User: I'd like to understand how a 91-residue minibinder could be improved against a calcineurin-like phosphoesterase domain-containing protein from Pentapetalae. Which surface does the starting design cover?
Target sequence (possibly one domain of the protein): MSALLYGPPGPYSILKIQSLDGRAYYDFSPVPEYRFVVLDAYDISAIGWPQDHPKTLEAMKILREKNPNENKNSPTGMEGLERRFLMFNGGIGREQMEWLDGVLLEATKKKQKVVVCCHLPLDAGAASEKGLLWNYDEAMNLIHRYNCVKVCLAGHYHKGGYSIDSHGIHHRIIEAALECPLGTNAFGHIDAYDDRLSLVGTDRMKSTDMHFYPTS
Starting minibinder, the first baseline: GVDPLDARFIVFNIDDPSTRRAVAPTEAERRAYRADDSDDPDAVAFRFYAAIARSLVRELEAAGRSVDDLVLVVEGPDGGVQNPLFLNDHR

The two are predicted to dock like this:
Amino acid sequence: MSALLYGPPGPYSILKIQSLDGRAYYDFSPVPEYRFVVLDAYDISAIGWPQDHPKTLEAMKILREKNPNENKNSPTGMEGLERRFLMFNGGIGREQMEWLDGVLLEATKKKQKVVVCCHLPLDAGAASEKGLLWNYDEAMNLIHRYNCVKVCLAGHYHKGGYSIDSHGIHHRIIEAALECPLGTNAFGHIDAYDDRLSLVGTDRMKSTDMHFYPTS
Amino acid sequence: GVDPLDARFIVFNIDDPSTRRAVAPTEAERRAYRADDSDDPDAVAFRFYAAIARSLVRELEAAGRSVDDLVLVVEGPDGGVQNPLFLNDHR
């Protein structure tokens, strides 16, 4: 199975319009053996909703608690993983986490290989701390309870990146798209196999083979 | 982006957004913004917003009002938040 990569959308963008029910997170199974899960990294965010929306208020409270700077886009003086608490990032809310849990349970029952897509990186080994999802640890704790997730794709960090986490999950950060010529919005494609996912890049995107452990 | 001089500034209690009200920059703050010739427009804009927040803190505390739960927001094009400034940080 092959699919074109579209690149992760920007932090404000159209993600919240892509599902049938208006949610910016969704899943689909293009073949029986695979499930793609698209997370909304800006579910709890200061930049994804109107100013008086409950999720905006929740995000502002997180920034007030976690970022001591007057400018909430500044990581100055912050250390390590705390540097992720920047206004241009976001987090996954409780409803989305419950949905993700249900999706991964179903995918496990169907013996599917899952690819998780999240605009913000989920693993510090693949990207700078400043780019991580606010609650990347909560999301990965949930994901690690299952064996079905093989790959997490992300963007946000234009240099790209790659790591394999402690549970054997591949984390691949896709290089930022610069303004592309007409007809070249795809930065490569994915070839899906029984035992691996191959990211086949063009020009600026590096090709990556991501071999899975054998499934039970 | 919205020109900072044309932006709307809204203050409210973060625990009670029904308290939202508009805030206007002073003419002195507008002049300071125009006179700021730094070549970093984001820093210039933030200094302007911070000056507005500090003036609001002075006004409210002079009136005996707490600023502990108040946030000043710069309203974006779709009614979103561009720069939350917590008044407690701008004493």

Advisor: It covers a patch built from one helix and the loops around it. Target Leu57 and Met60 on the helix, with Met87 from a loop, form a greasy center. Binder Phe12, Val81, Pro84 and Phe86 pack there. Around it the surface turns polar: target Lys61 and Lys72 form salt bridges with binder Asp15 and Asp89, target Gln51 hydrogen-bonds with Arg20, Glu75 and Gly79, and target Glu70 and Asn71 lie against binder Phe46. The structures are modelled, and every effect on binding I describe is calculated from them, not measured at the bench.

User: Take P17Y + Q82M first. Pro17 is in a loop and Gln82 in a strand. How does that variant do?

Advisor: It comes out far behind the baseline in the prediction. Pro17 packs on target Asp52 and Leu57, while Gln82 only grazes Met87. With both substitutions in place, the model no longer settles on a trustworthy placement, so the new contacts can't be read. Tyrosine is much bulkier than proline and may not fit in the same space, but the pair doesn't show which change does the harm.

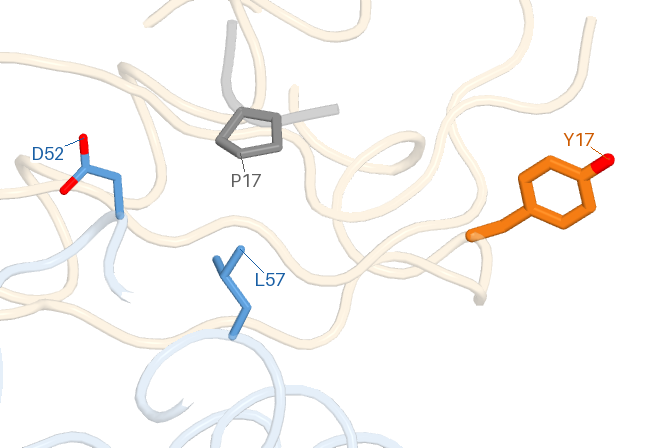
P17Y in close-up, laid onto the earlier design's pose, with the old side chain gray, the new one orange and the target's Asp52 and Leu57 blue. Dashes in these pictures mark polar contacts in a single prediction; the description keeps to bonds found in a majority of the models.

User: What about I10F + H90L, with Ile10 in a strand and His90 in a loop near the end of the chain?

Advisor: This variant is predicted to bind much more weakly. In the baseline Ile10 makes only slight contact with target Gln51, and His90 packs on target Glu70. Leucine gives up histidine's polar ring beside an acidic residue, which may be part of the cost. Again the binding pose is uncertain, and the two effects can't be separated.

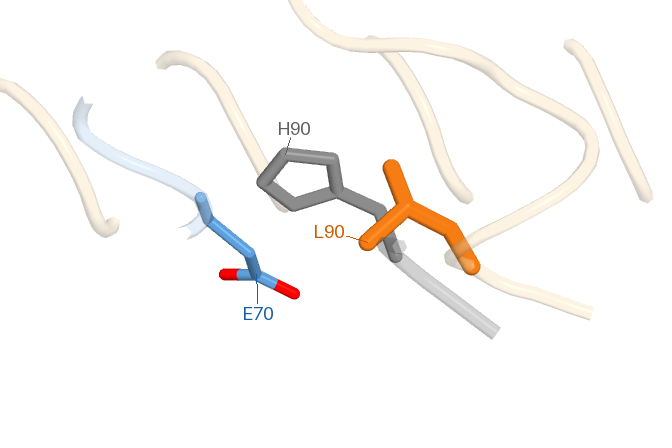
H90L in close-up, with the target's Glu70.

User: Now F12W + R20H. Phe12 is on the same strand as Ile10, and Arg20 is in a loop.

Advisor: The prediction puts it far behind. Phe12 sits on target Leu57 and Met60, and Arg20 hydrogen-bonds to target Gln51; neither contact can be confirmed in the variant, whose pose is unreliable. Tryptophan is larger than phenylalanine and histidine is shorter than arginine, so a poor fit at either site is plausible.

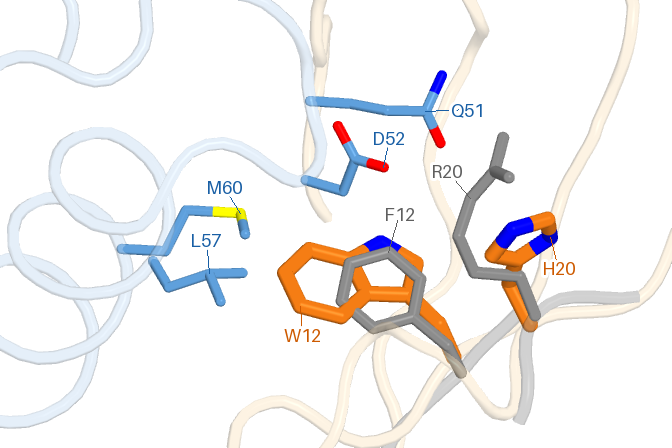
F12W and R20H in close-up, laid onto the earlier design's pose, with the target's Gln51, Asp52, Leu57 and Met60.

User: And F46Y + F48L, both on the binder's second helix?

Advisor: Here too the variant falls a long way behind in the prediction. Phe46 packs on target Glu70 and Asn71, whereas Phe48 has no steady contact with the target. The model gives no dependable arrangement for the new side chains. F46Y adds only a hydroxyl, and the contacts don't explain why the pair costs so much.

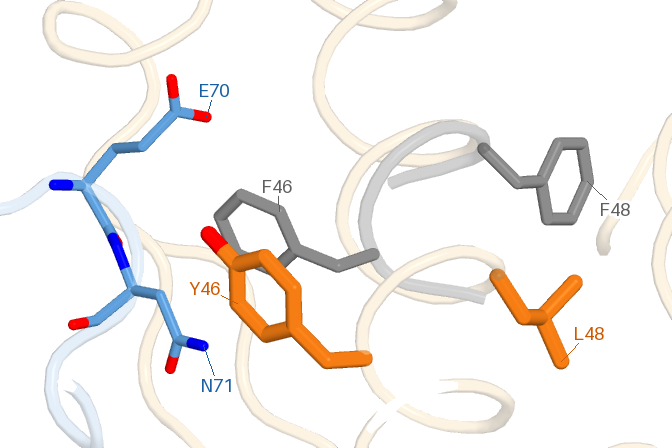
F46Y and F48L in close-up, with the target's Glu70 and Asn71.

User: Next, I14L + P84I. Ile14 is in a loop and Pro84 in the third strand, facing the greasy center.

Advisor: It is predicted to bind far more weakly than the baseline. Ile14 packs on target Met60 and Lys61, and Pro84 on target Met60 and Met87. Both replacements are still greasy, so lost hydrophobicity is an unlikely reason; a change of shape is a likelier one. No confident placement emerges to test that.

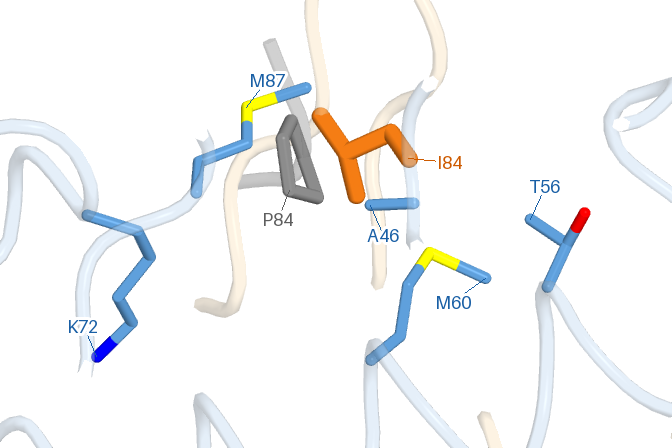
P84I in close-up, laid onto the earlier design's pose, with the target's Ala46, Thr56, Met60, Lys72 and Met87.

User: Position 84 again, this time in G80L + P84V. Gly80 is in the loop leading into that strand.

Advisor: This one comes out far ahead in the prediction, so both substitutions join the baseline. Gly80 barely brushes target Trp49, Pro50 and Gln51; Leu80 packs on Trp49. Val84 keeps proline's contacts with Met60 and Met87. Elsewhere, binder Ile14 gains target Arg64, Val81 gains Ala46 and Asn83 gains Met87, while Glu75 loses its hydrogen bond to Gln51. The added greasy surface at position 80 probably helps, though the pair doesn't prove it.

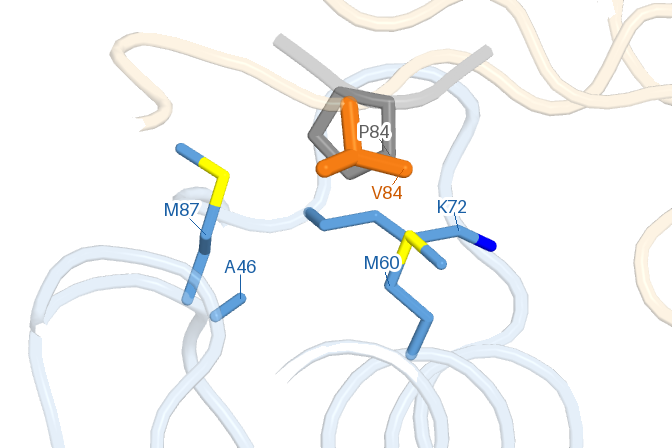
P84V in close-up, with the target's Ala46, Met60, Lys72 and Met87.

User: On that new baseline, how does R20E + F86M fare? Phe86 is in the third strand.

Advisor: Predicted binding is much weaker, and the baseline stands. Arg20 now packs on target Gln51, and Phe86 packs on target Met60, Arg64 and Lys72. The variant reverses the charge at one site and removes an aromatic ring at the other. Either could hurt, but its pose is too uncertain to say how.

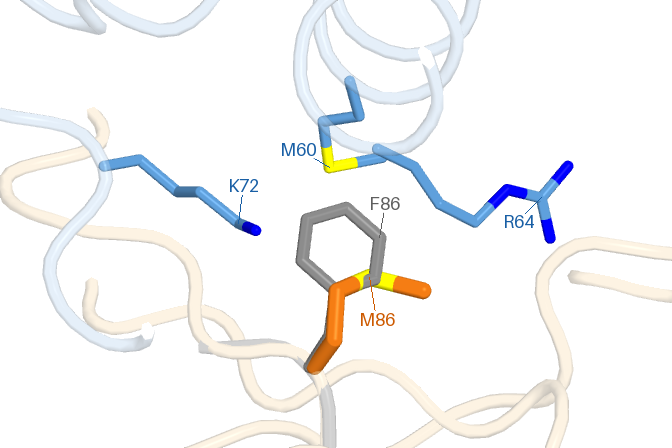
F86M in close-up, laid onto the earlier design's pose, with the target's Met60, Arg64 and Lys72.

User: R20Q + G79H keeps position 20 polar but uncharged, and puts a ring on a loop glycine. What happens?

Advisor: The variant lands far behind in the prediction. Arg20 packs on target Gln51, and Gly79 lies lightly against target Pro50 and Gln51. Glutamine is shorter than arginine, and histidine puts bulk where there was no side chain, so crowding near Gln51 is one possible reason. The model can't place the pair with confidence.

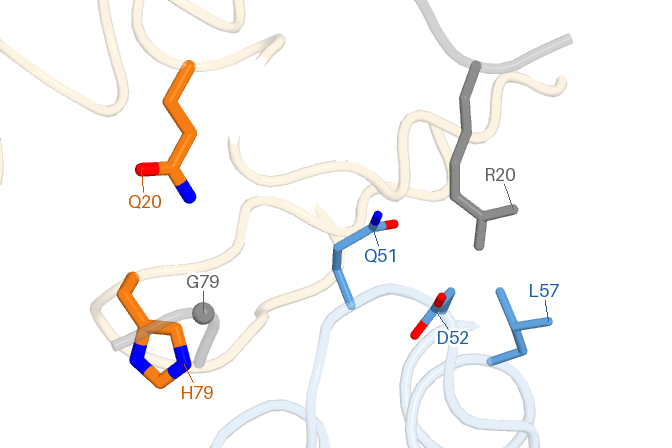
R20Q and G79H in close-up, laid onto the earlier design's pose, with the target's Gln51, Asp52 and Leu57.

User: I10F comes back, now as I10F + F86Y. Both positions are in strands.

Advisor: It comes out ahead, by a clear margin though not a huge one, and both substitutions are carried forward. Phe10 packs on target Gln51, as Ile10 does in this baseline. Tyr86 keeps phenylalanine's packing on Met60, Arg64 and Lys72, and its side chain adds a hydrogen bond to the backbone of Met60. The hydrogen bond between Glu75 and Gln51 also returns. Keeping the ring while gaining a polar group is a reasonable explanation, but I10F may contribute too.

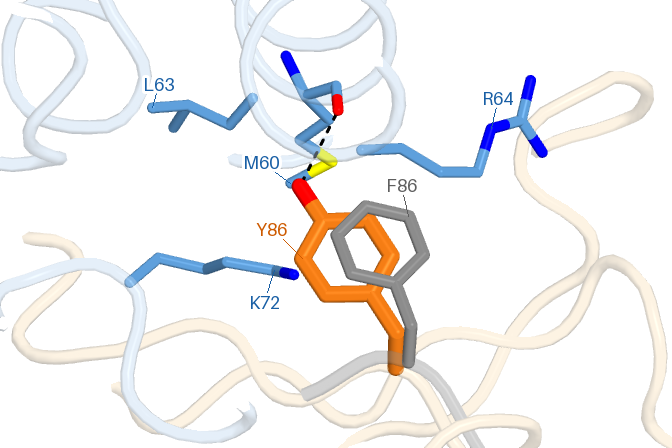
F86Y in close-up, with the target's Met60, Leu63, Arg64 and Lys72.

User: Then what does F10S + Y86A do to the updated baseline?

Advisor: It is predicted to bind far more weakly. Phe10's packing on target Gln51 and Tyr86's contacts with target Met60, Arg64 and Lys72 all depend on side chains that are now cut down to small ones. Lost contact area is the simplest inference, although no reliable pose shows what remains.

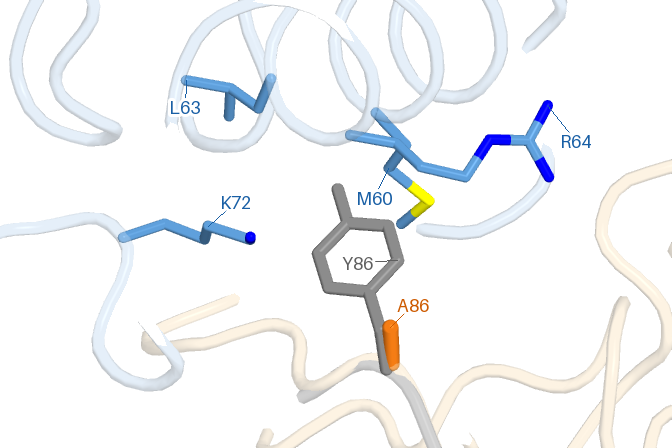
Y86A in close-up, laid onto the earlier design's pose, with the target's Met60, Leu63, Arg64 and Lys72.

User: D15S + V71A changes a loop aspartate and a valine in the second strand. Where does it come out?

Advisor: A long way behind the baseline in the prediction. Asp15 forms a salt bridge with target Lys61, and serine has no charge to replace it. Val71 only skims target Met60, so the lost charge is the more obvious suspect, but the pair can't settle the matter and the variant's pose is unclear.

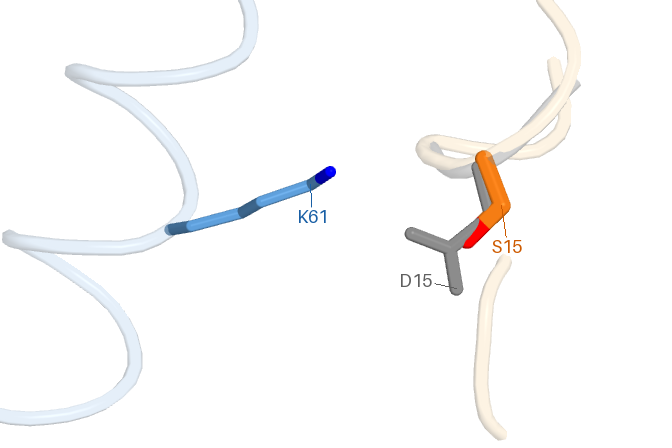
D15S in close-up, laid onto the earlier design's pose, with the target's Lys61.

User: How about F12L + D69T, in a strand and a loop?

Advisor: Predicted binding drops sharply, and this time the contacts can be followed. Phe12 packs on target Gln51, Leu57 and Met60; Leu12 touches them only lightly. Asp69 has a salt bridge with target Arg64, and Thr69 keeps just a faint contact. Arg20's hydrogen bond to Gln51 and Asp89's packing on Glu70 go as well. A smaller side chain and a missing charge fit these losses, with no way to divide the blame.

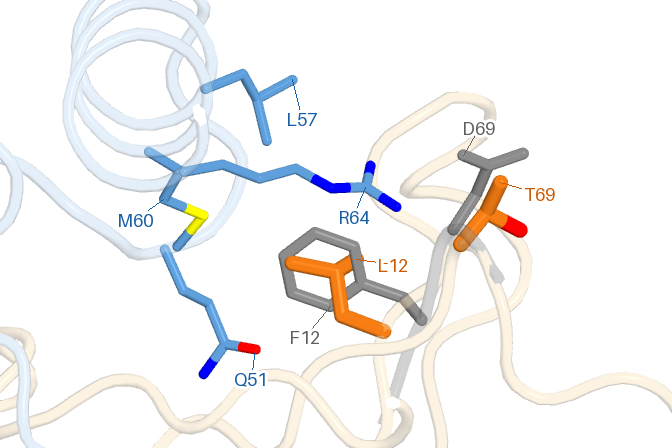
F12L and D69T in close-up, with the target's Gln51, Leu57, Met60 and Arg64.

User: P17Y returns in P17Y + N83S. Asn83 is in the third strand.

Advisor: The variant is again far behind in the prediction. Pro17 packs on target Leu57 and Asn83 on target Met87. Tyrosine's bulk remains a plausible problem at position 17, and serine is smaller than asparagine, offering Met87 less to rest on. The modelled pose isn't firm enough to choose between them.

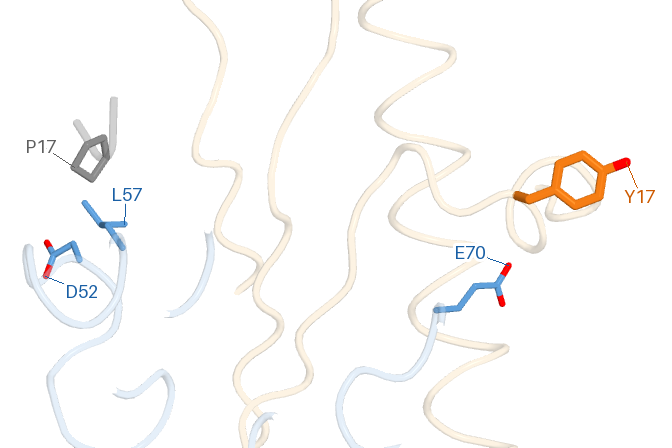
P17Y in close-up, laid onto the earlier design's pose, with the target's Asp52, Leu57 and Glu70.

User: F10N + E75A alters two strand positions that both meet target Gln51. What is the result?

Advisor: Much weaker predicted binding. Phe10 packs on Gln51 and Glu75 hydrogen-bonds to it. Asparagine is smaller and not aromatic, and alanine's side chain can't hydrogen-bond, so both supports for Gln51 are probably weakened. The model finds no convincing pose to confirm that.

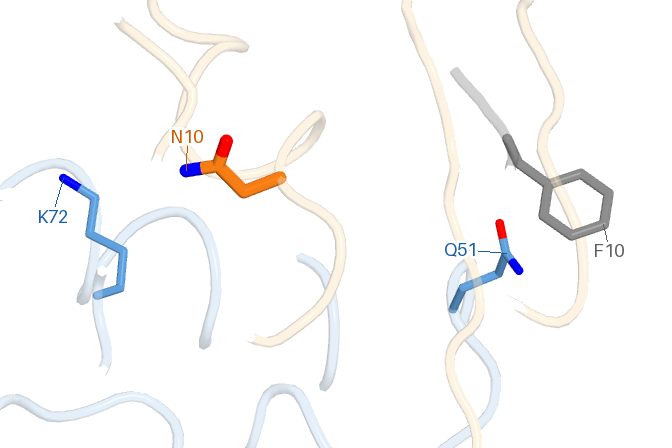
F10N in close-up, laid onto the earlier design's pose, with the target's Gln51 and Lys72.

User: Now N13D + H90F, with Asn13 in a strand and His90 in its loop.

Advisor: The prediction hardly moves: the variant is about level with the baseline, which stays as it is. Position 13 has no steady contact with the target before or after. His90 and Phe90 both pack on target Glu70, so one ring seems to stand in for the other.

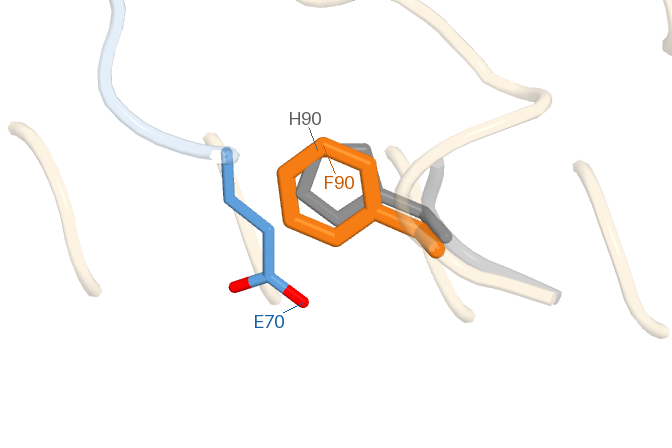
H90F in close-up, with the target's Glu70.

User: And F46N + Y86M, on the second helix and the third strand?

Advisor: It comes out far behind in the prediction. Phe46 packs on target Glu70 and Asn71, but Asn46 just grazes Asn71. Met86 still packs on Met60 and Arg64, yet loses Lys72 and the hydrogen bond to Met60's backbone. Val84 also lets go of Met87. Leu80 gains packing on target Gly48, Trp49 and Pro50, which doesn't make up for the rest. Losing two aromatic rings is a likely cause.

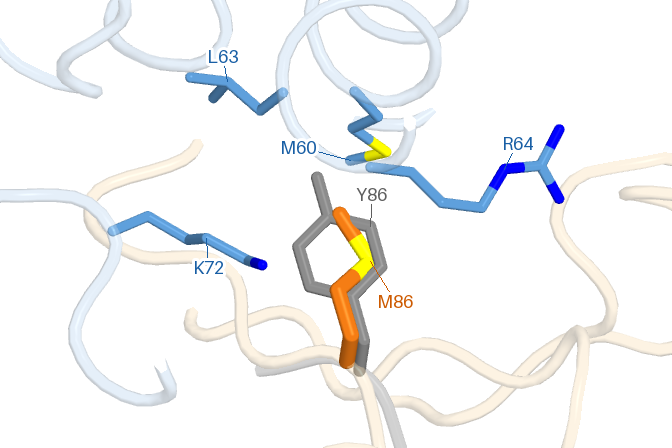
Y86M in close-up, with the target's Met60, Leu63, Arg64 and Lys72.

User: So which design is the best overall?

Advisor: The baseline carrying I10F, G80L, P84V and F86Y. It is predicted to bind far more tightly than the starting design, with a confidently modelled interface.
Final minibinder: GVDPLDARFFVFNIDDPSTRRAVAPTEAERRAYRADDSDDPDAVAFRFYAAIARSLVRELEAAGRSVDDLVLVVEGPDGLVQNVLYLNDHR

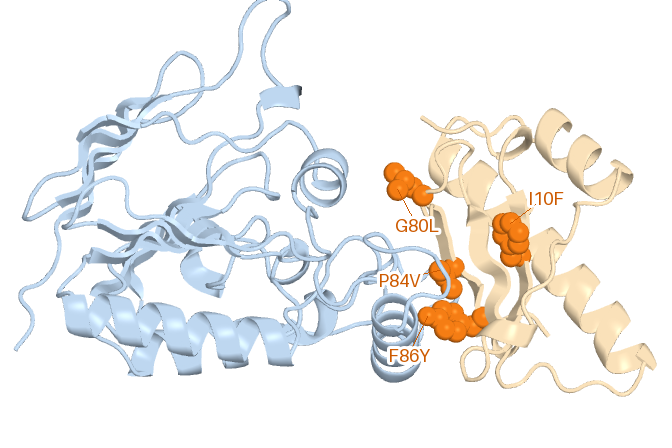
The whole final complex, with the target pale blue, the binder pale orange and the side chains that differ from the start shown as orange spheres.

User: What does this target want from a binder, then?

Advisor: Every variant pairs two substitutions, so these are leanings, not proofs. Over target Leu57, Met60 and Met87, the predictions favor phenylalanine at position 12, proline at 17 and valine at 84. Tryptophan or leucine at 12, tyrosine at 17 and isoleucine at 84 all appear in variants that fall far behind. Position 86 favors an aromatic side chain, best as tyrosine, which also reaches Met60's backbone; methionine and alanine there go with large losses.

Around target Gln51, they favor phenylalanine at 10, arginine at 20 and glutamate at 75. Phe10 does appear in one losing pair, so its value may depend on its surroundings. Leucine at 80 suits target Trp49. For the target's basic residues, keep the binder's acids: Asp15 for Lys61, Asp69 for Arg64 and Asp89, itself never varied, for Lys72. Phe46 looks worth keeping beside Glu70 and Asn71, while position 90 accepts histidine or phenylalanine.

What the predictions advise against is shrinking the aromatic contacts, dropping those acidic partners, or adding bulk at Pro17 and perhaps Gly79.